# Reading a Binder Interface on Hydroxymyristoyl-ACP Dehydratase

The target is hydroxymyristoyl-ACP dehydratase from Bacteroidota.

Target sequence: MLLNNFFKISKQQQEGDHTVFTIELIVNHPIYTGHFPERPIVPGVCSIEIIKECTAVVMQSPLQFIALEQSKFFNPIEPLQHKKLKVSIKIKALNKVEYLLTGDIKDTQTTFVSIKSKIKTKI
Starting binder sequence: MSAIEEFIRLIIELFRELIENARPEEFKYYFQFFRRHVYSSDFSEEDRRRVIREFRRIVEEELRRRQ

Modelled complex:
């Protein structure tokens, strides 16, 4: 899991039909020591996994991504500049086991990532 | 297991989940999407080749399973 290795959750709050996590990136993570060590960037797949792990907290269950119907990477996440982020999760049931996930990662000024995914819970 | 190896494992498992549930016409999209993110990451060239090899193996396995 990336939780507690790559990022930490400092706050979880219900805001209408969204659950909003405040997260902090672990900026000294070994993944950042590559080509551009002075300007580390969170890999886009890592952003998807962060959203997945936050969603699993909301659902209190392991989950499986069935389809990544939309993924938009608006801005790179730079841990040296964007250490504290908001992950916003909205879940809509499609049936007893399948859900539509809308998730994004942002700060007060910038949206970094937005996804729409069909998911199901693991038993 | 190192932090890099755990991260590689998570990427591979996320790819597997998507391929196992995907329509065949979506396989190329997921392969290229994940490959692009692997090459933009700070992996060693050896680790990049290993991850791409695993992606290819996963697609091949799934195609055989559906026969």
């Amino acid at each position: 899991m990336l939780l507690n290795n790559f990022f930490k959750i400092s706050k979880q709050q219900q805001e209408g039909d969204h659950t909003v996590f405040t997260i902090e990136l672990i900026v000294n993570h070994p993944i950042y020591t590559g080509h551009f060590p002075e300007r580390p960037i969170v890999p886009g797949v890592c952003s998807i996994e962060i959203i997945k792990e936050c969603t699993a907290v909301v659902m209190q269950s392991p989950l499986q991504f069935i389809a990544l119907e939309q993924s938009k990477f608006f801005n790179p996440i730079e841990p040296l500049q964007h250490k504290k982020l908001k992950v916003s999760i909205k879940i809509k049931a499609l049936n007893k086991v399948e859900y539509l996930l809308t998730g994004d990662i942002k700060d007060t000024q910038t949206t970094f990532v937005s996804i729409k995914s069909k998911i199901k819970t693991k038993i | 297991m190192s932090a890099i190896e755990e991260f590689i494992r998570l990427i591979i498992e996320l790819f597997r989940e998507l391929i196992e549930n995907a329509r065949p016409e979506e396989f190329k999209y997921y392969f290229q999407f994940f490959r692009r993110h692997v090459y933009s990451s700070d992996f060693s060239e050896e680790d990049r080749r290993r991850v791409i090899r695993e992606f290819r193996r996963i697609v091949e396995e799934e195609l055989r399973r559906r026969q």

Every structure and every effect on binding described here is computed from models; none has been tested in the lab.

## The long face of helix 1

Problem: Three substitutions go into helix 1 of the starting binder together: E6K, L10N and L14F. Label this variant as gain, loss or neutral with respect to predicted binding.

Solution: Loss, and a large one by prediction. In the starting design, E6 hydrogen-bonds to the backbone of the target's M1, L10 rests on M1 and L2, and L14 sits against I48 and F65. With all three changed, the model no longer settles on a definite docked arrangement. Polar N10 probably suits that greasy patch poorly, but the three effects cannot be separated. The starting design remains the best design so far.

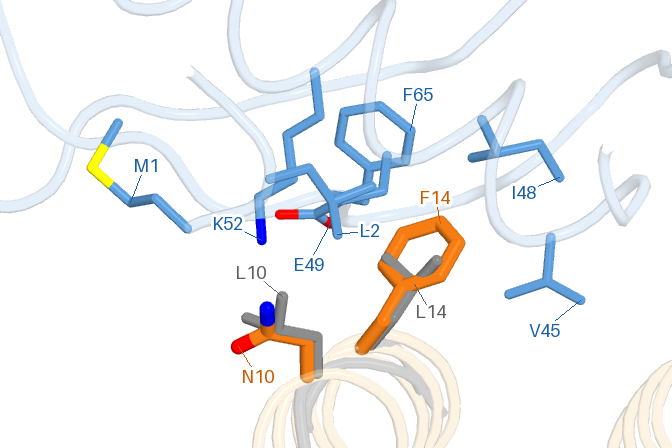
Close-up of L10N and L14F laid onto the earlier design's pose, with old side chains gray, new ones orange, and target residues including L2, I48 and F65 blue. In every panel, a dashed line is a polar contact in that particular model; some don't hold up in repeat predictions, and the text doesn't count them.

Problem: Now L14A alone, in the middle of helix 1. Claim: this variant is predicted to bind better than the best design so far. Agree or disagree?

Solution: Disagree; it is predicted to bind far worse. L14 fills space against the target's I48 and F65, and with A14 the docked pose becomes uncertain. Alanine is much smaller, so the likely cause is lost greasy contact. L14 stays.

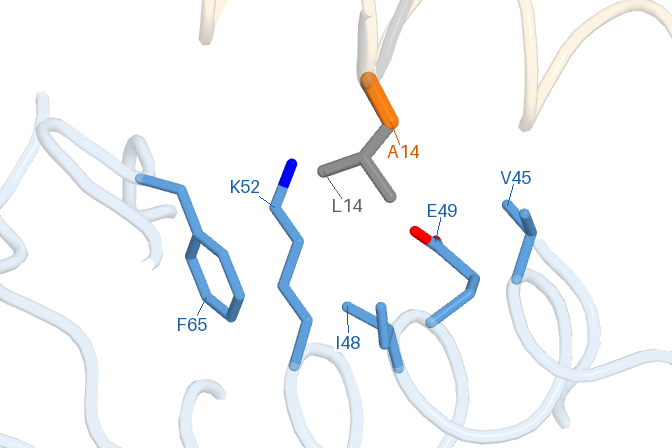
Close-up of L14A laid onto the earlier design's pose, near target residues I48 and F65.

Problem: F7 lies near the start of helix 1, against the target's L2, I31, P43 and C46. Would you expect F7L to help this binder engage the target?

Solution: Yes, the prediction is that it helps. L7 keeps I31 and P43 but gives up L2 and C46, while the neighboring L10 picks up V45 and C46. Other contacts are lost, including E6's hydrogen bond to M1. Perhaps the smaller leucine lets its neighbors sit closer. F7L is carried forward.

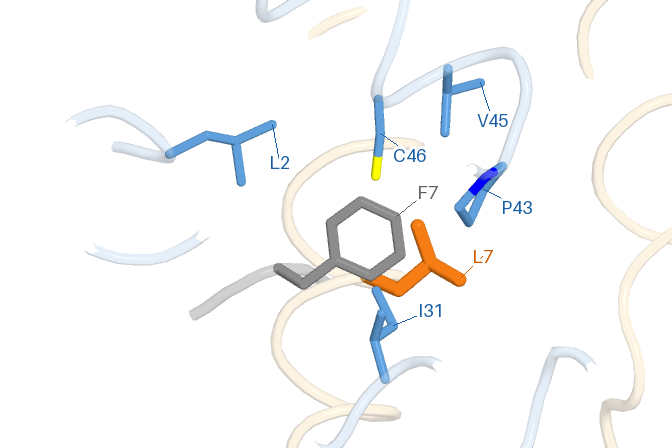
Close-up of F7L beside target residues L2, I31, P43 and C46.

Problem: Three more helix 1 substitutions arrive together: I11T, E17K and E20K. Gain, loss or neutral for predicted binding?

Solution: Loss, again a large one in the model. Before the change, I11 touches the target's V45, and E20 only grazes Q64. E17 does much more: it forms a salt bridge with K52, a hydrogen bond to the backbone of F65, and contacts with Q64 and F65. Afterward no reliable pose remains. K17 would bring a positive charge toward the target's positive K52, a plausible reason, though the trio is not separated here. The best design so far is unchanged.

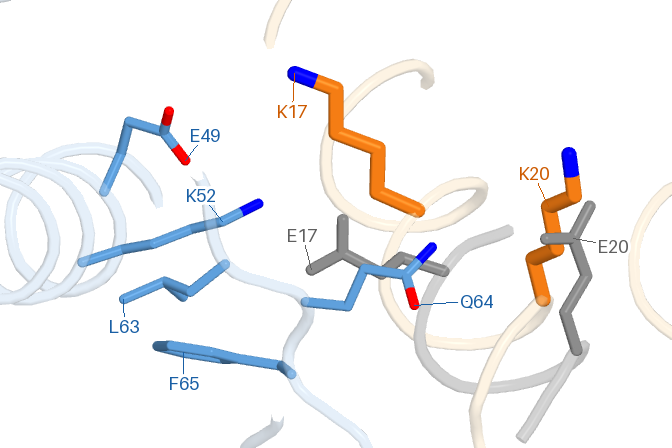
Close-up of E17K and E20K near target residues K52, Q64 and F65.

## The loop after helix 2, and back to helix 1

Problem: S41 sits in the loop after helix 2 and makes only slight contact with the target's H35. Claim: S41I is predicted to bind better than the best design so far. Agree or disagree?

Solution: Disagree; it is predicted to be about equal. I41 does reach the target's I31 and P43, both greasy. Elsewhere, though, L7 trades P43 for C46 and L10 loses V45, so the gains may be offset. S41 is kept.

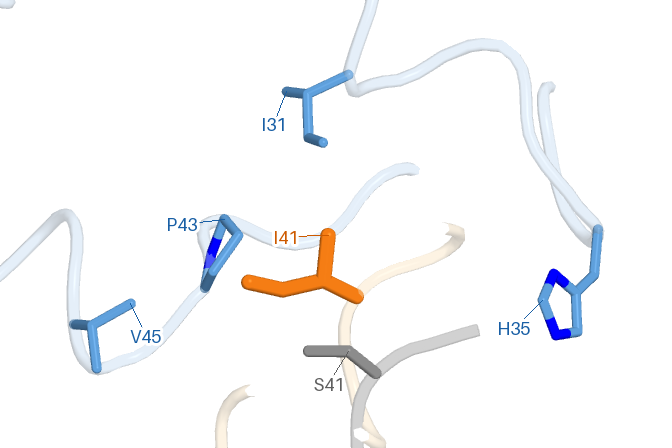
Close-up of S41I near target residues I31, H35 and P43.

Problem: Return to E17 in helix 1, now with a single change. Would you expect E17V to help this binder engage the target?

Solution: No, it should hinder engagement severely, according to the model. V17 has no charge to pair with the target's K52 and cannot replace the side chain's hydrogen bond to the backbone of F65. The predicted pose is lost, probably for want of that polar pairing. E17 stays.

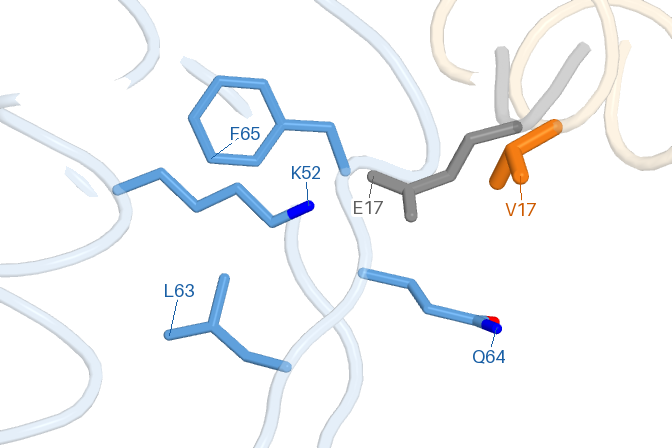
Close-up of E17V near target residues K52, Q64 and F65.

Problem: L10I in helix 1, Y29R in helix 2 and Q67S at the tail are combined. Gain, loss or neutral for predicted binding?

Solution: Neutral, by prediction. I10 gives up the target's V45 and C46 for M1 and L2, keeping E49. R29 hydrogen-bonds to the backbone of L68, where Y29 only skims L68 and S71. Position 67 has no lasting contact either way. The exchanges seem to balance, and none of the three is carried forward.

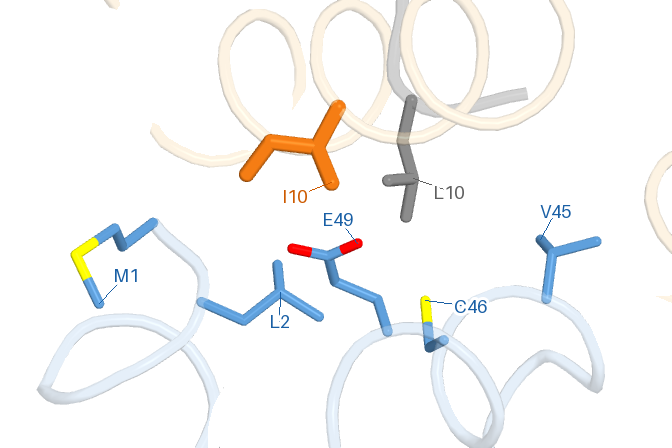
Close-up of L10I among target residues M1, L2, V45, C46 and E49.

Problem: E17F puts a large aromatic ring where the glutamate was. Claim: this variant is predicted to bind better than the best design so far. Agree or disagree?

Solution: Disagree; the model puts it far behind. E17's salt bridge with the target's K52 and its hydrogen bond to F65 have no counterpart in phenylalanine, and the docked pose is no longer dependable. Added bulk does not appear to make up for the missing charge.

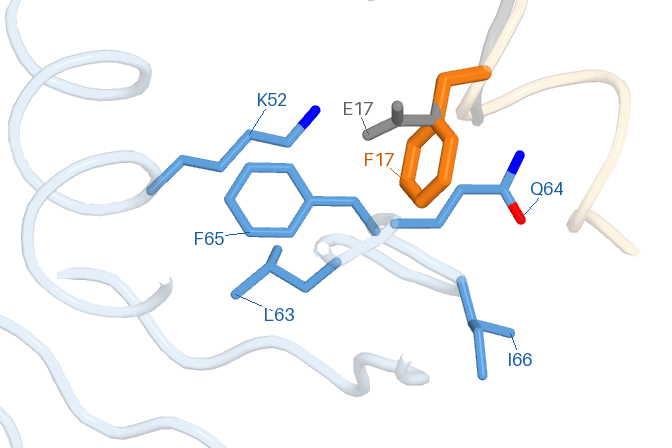
Close-up of E17F laid onto the earlier design's pose, near target residues K52, Q64 and F65.

Problem: E17I in helix 1 joins F34K in helix 2 and D42K in the loop. Would you expect this trio to help the binder engage the target?

Solution: No, it should hinder engagement badly, on the computed evidence. F34 rests on the target's V45, and D42 on F36; E17 holds K52 as before. The variant yields no trustworthy pose. Losing E17's charge is a likely contributor, but the shares of K34 and K42 remain unknown.

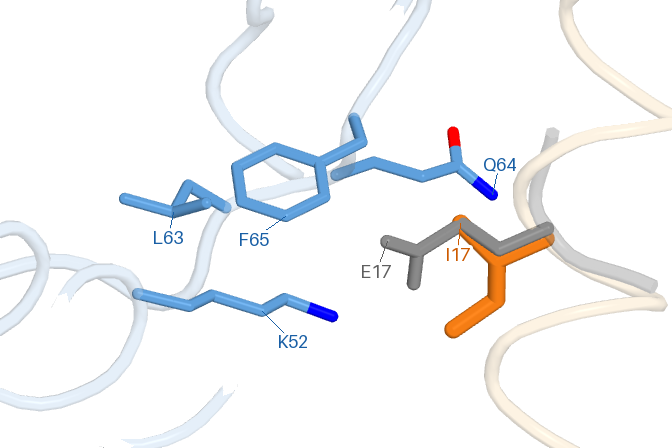
Close-up of E17I laid onto the earlier design's pose, near target residues K52, Q64 and F65.

Problem: L10I is now tried by itself. Gain, loss or neutral for predicted binding?

Solution: Neutral in the model. I10 again moves from the target's V45 and C46 to M1 and L2 while holding E49. Leucine and isoleucine are similar in size and greasiness, which fits the even result. L10 remains for now.

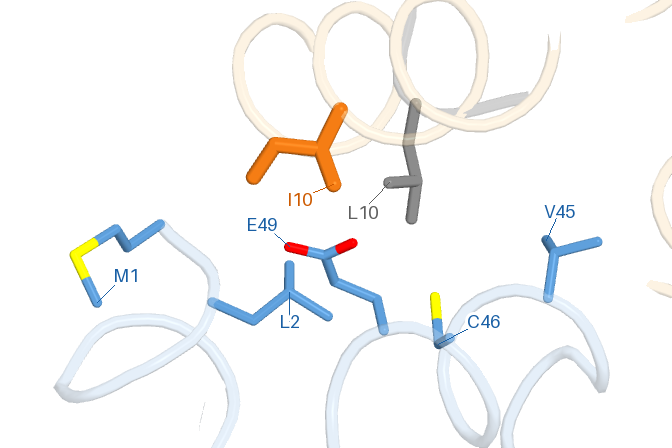
Close-up of L10I among target residues M1, L2, V45, C46 and E49.

## Helix 1 and the loop together

Problem: L10I returns with L14I, also in helix 1, and D42P in the loop. Claim: this variant is predicted to bind better than the best design so far. Agree or disagree?

Solution: Agree, it is predicted to bind better. I14 keeps the target's F65 and adds E49, while P42 leaves F36 for I31 and G34. Since L10I alone makes no real difference, the gain probably needs L14I, D42P or the combination; which one is unresolved. All three are carried forward.

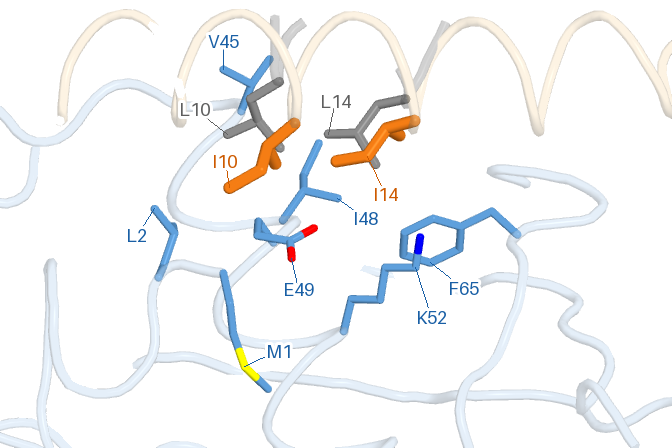
Close-up of L10I and L14I near target residues M1, L2, E49 and F65.

Problem: N21, toward the end of helix 1, touches the target's I66. Would you expect N21A to help this binder engage the target?

Solution: No, engagement seems unaffected in the prediction. A21 still meets I66, and the only listed loss is I14's contact with E49. The asparagine's polar group apparently matters little here. N21 is kept.

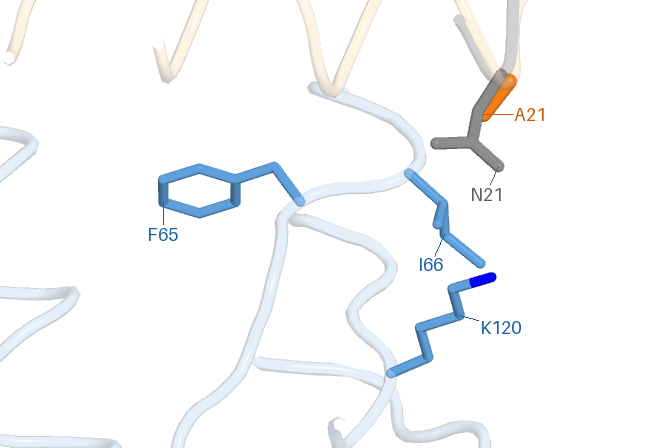
Close-up of N21A near target residues F65, I66 and K120.

Problem: S41I is tried again in the loop, now beside P42 instead of D42. Gain, loss or neutral for predicted binding?

Solution: Gain, by prediction. S41 touches the target's P43; I41 covers both I31 and P43. In helix 1, E13 also forms a salt bridge with K122, while I14 loses E49. Extra greasy contact may help, though the same substitution was neutral in the earlier background, so its value seems to depend on its surroundings. S41I is carried forward.

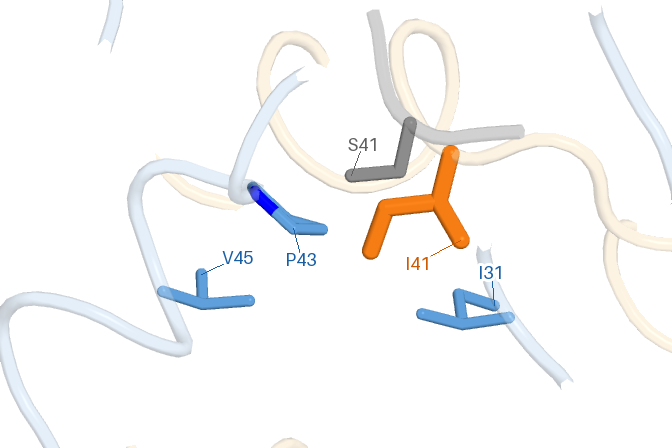
Close-up of S41I near target residues I31, P43 and V45.

Problem: A3N and L18K in helix 1 are joined by Y30E in helix 2. Claim: this variant is predicted to bind better than the best design so far. Agree or disagree?

Solution: Disagree; it is predicted to bind far worse. A3 rests on the target's P30, L18 on F65, A67 and L68, and Y30 hydrogen-bonds to the backbone of L68. The variant has no well-defined pose. A charged lysine is a poor match for L18's greasy surroundings, a likely but unisolated cause.

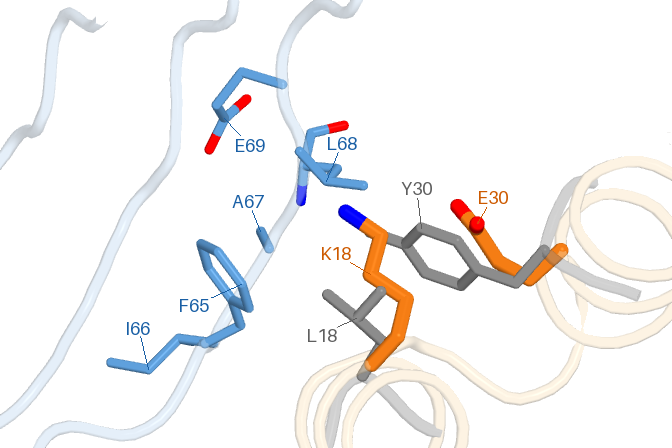
Close-up of L18K and Y30E laid onto the earlier design's pose, near target residues F65, A67 and L68.

Problem: E17F is repeated in the improved background. Would you expect it to help this binder engage the target?

Solution: No, it should hinder engagement greatly, the model says. E17 still pairs with the target's K52, touches Q64 and hydrogen-bonds to the backbone of F65. With F17 the pose dissolves once more, consistent with a need for the negative charge. E17 stays.

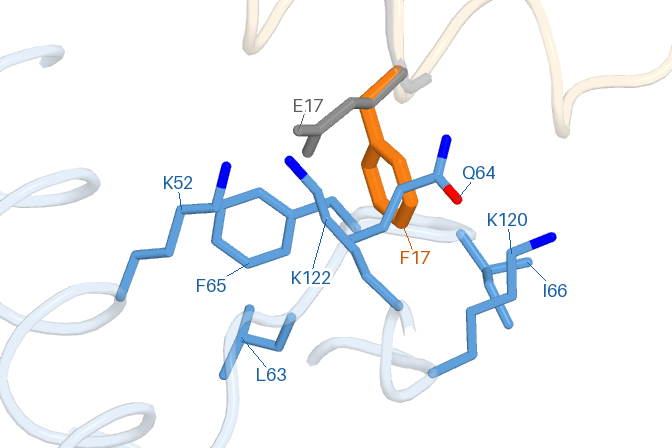
Close-up of E17F laid onto the earlier design's pose, near target residues K52, Q64 and F65.

## The edge of helix 2, and the loop again

Problem: Y29, in helix 2, only brushes the target's S71. Is Y29R alone a gain, a loss or neutral for predicted binding?

Solution: Neutral, by prediction. R29 gains a hydrogen bond to the backbone of L68, yet the ranking hardly moves. The contacts do not explain why that bond adds so little. Y29 is kept.

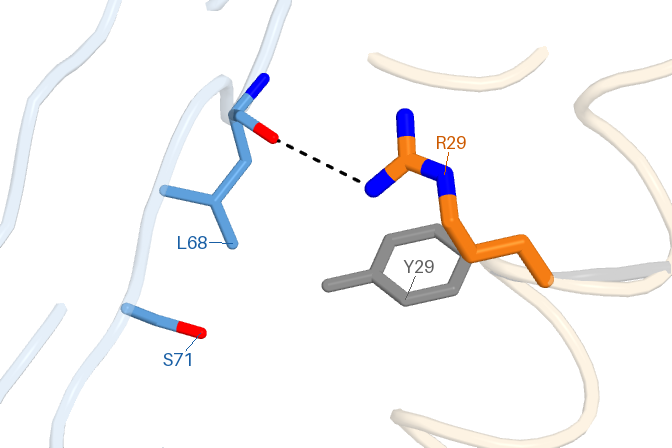
Close-up of Y29R near target residues L68 and S71.

Problem: N21A in helix 1 is paired with E25S and Y29R in helix 2. Claim: this variant is predicted to bind better than the best design so far. Agree or disagree?

Solution: Disagree; it is predicted to be about equal. A21 keeps the target's I66, R29 again bonds to L68's backbone, and position 25 has no steady contact before or after. These sites look tolerant of change. None of the three is carried forward.

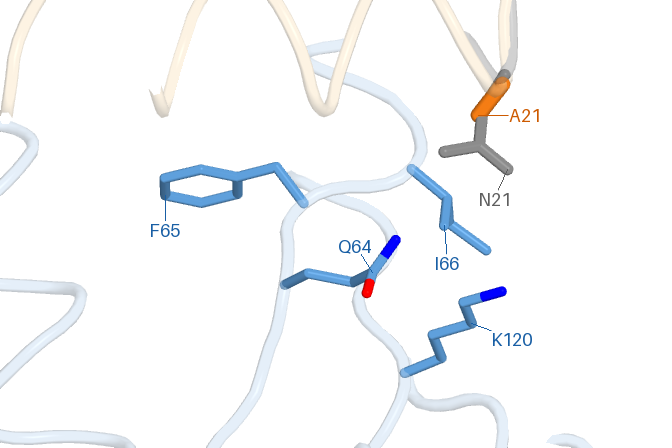
Close-up of N21A near target residues Q64, F65, I66 and K120.

Problem: Three neighboring loop residues change at once: I41T, P42W and F43I. Would you expect this to help the binder engage the target?

Solution: No, it should hinder engagement strongly, by prediction. T41 leaves the target's I31 and P43 for F36. W42 rests on P43 and its backbone hydrogen-bonds to H35, but contact with I31 and G34 is gone. I43 merely grazes H35, where F43 met I31. The shared loss of I31 is a reasonable suspect, with no single substitution to blame.

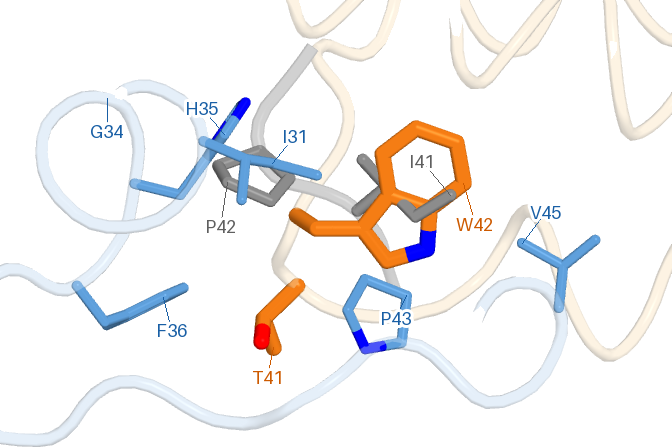
Close-up of I41T and P42W near target residues I31, G34, H35, F36 and P43.

Problem: N21G in helix 1 is combined with I41V and P42N in the loop. Gain, loss or neutral for predicted binding?

Solution: Loss, a plain one in the model. V41 keeps the target's I31 and P43, but G21 scarcely meets I66, and N42 has only faint contact with I31, G34, F36 and P37. Weaker contact at positions 21 and 42 may be responsible; the two are not separated. The best design so far stands.

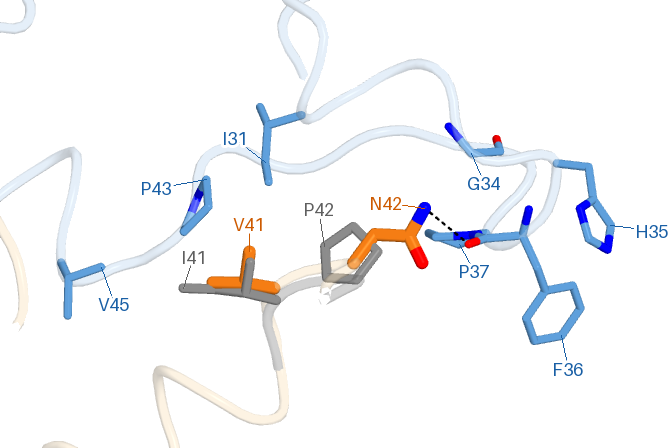
Close-up of I41V and P42N near target residues I31, G34, H35 and P43.

The overall best is therefore the design carrying F7L, L10I, L14I, S41I and D42P, predicted to bind far better than the starting design.

Final binder sequence: MSAIEELIRIIIEIFRELIENARPEEFKYYFQFFRRHVYSIPFSEEDRRRVIREFRRIVEEELRRRQ

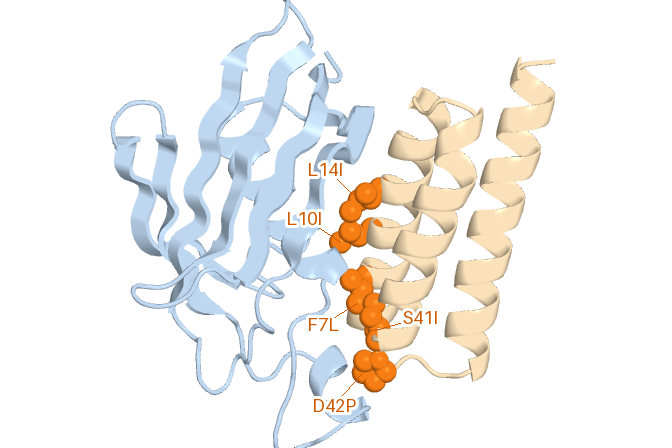
The whole final complex, with the target pale blue, the binder pale orange, and side chains that differ from the start shown as orange spheres.

## What this target wants from a binder

The predictions most clearly favor a glutamate at binder position 17, facing the target's K52 and the backbone of F65. Valine and phenylalanine each fail there alone, and lysine and isoleucine fail in combinations.

Along the rest of helix 1, they favor greasy side chains of moderate size. Leucine beats phenylalanine at position 7, and leucine and isoleucine are interchangeable at position 10. Position 14 needs more than alanine; isoleucine appears there in an improved combination. Lysine at 18 is best avoided, though it was tried only alongside other changes.

In the loop, isoleucine at 41 helps beside P42, covering the target's I31 and P43, but was neutral beside D42. Proline at 42 is promising, with its own share unproven; the variants with lysine, tryptophan or asparagine there all do worse, each with other substitutions present.

Positions 21 and 29 offer freedom: alanine at 21 and arginine at 29 change little. Glycine at 21 is less certain, having appeared only in a weaker combination.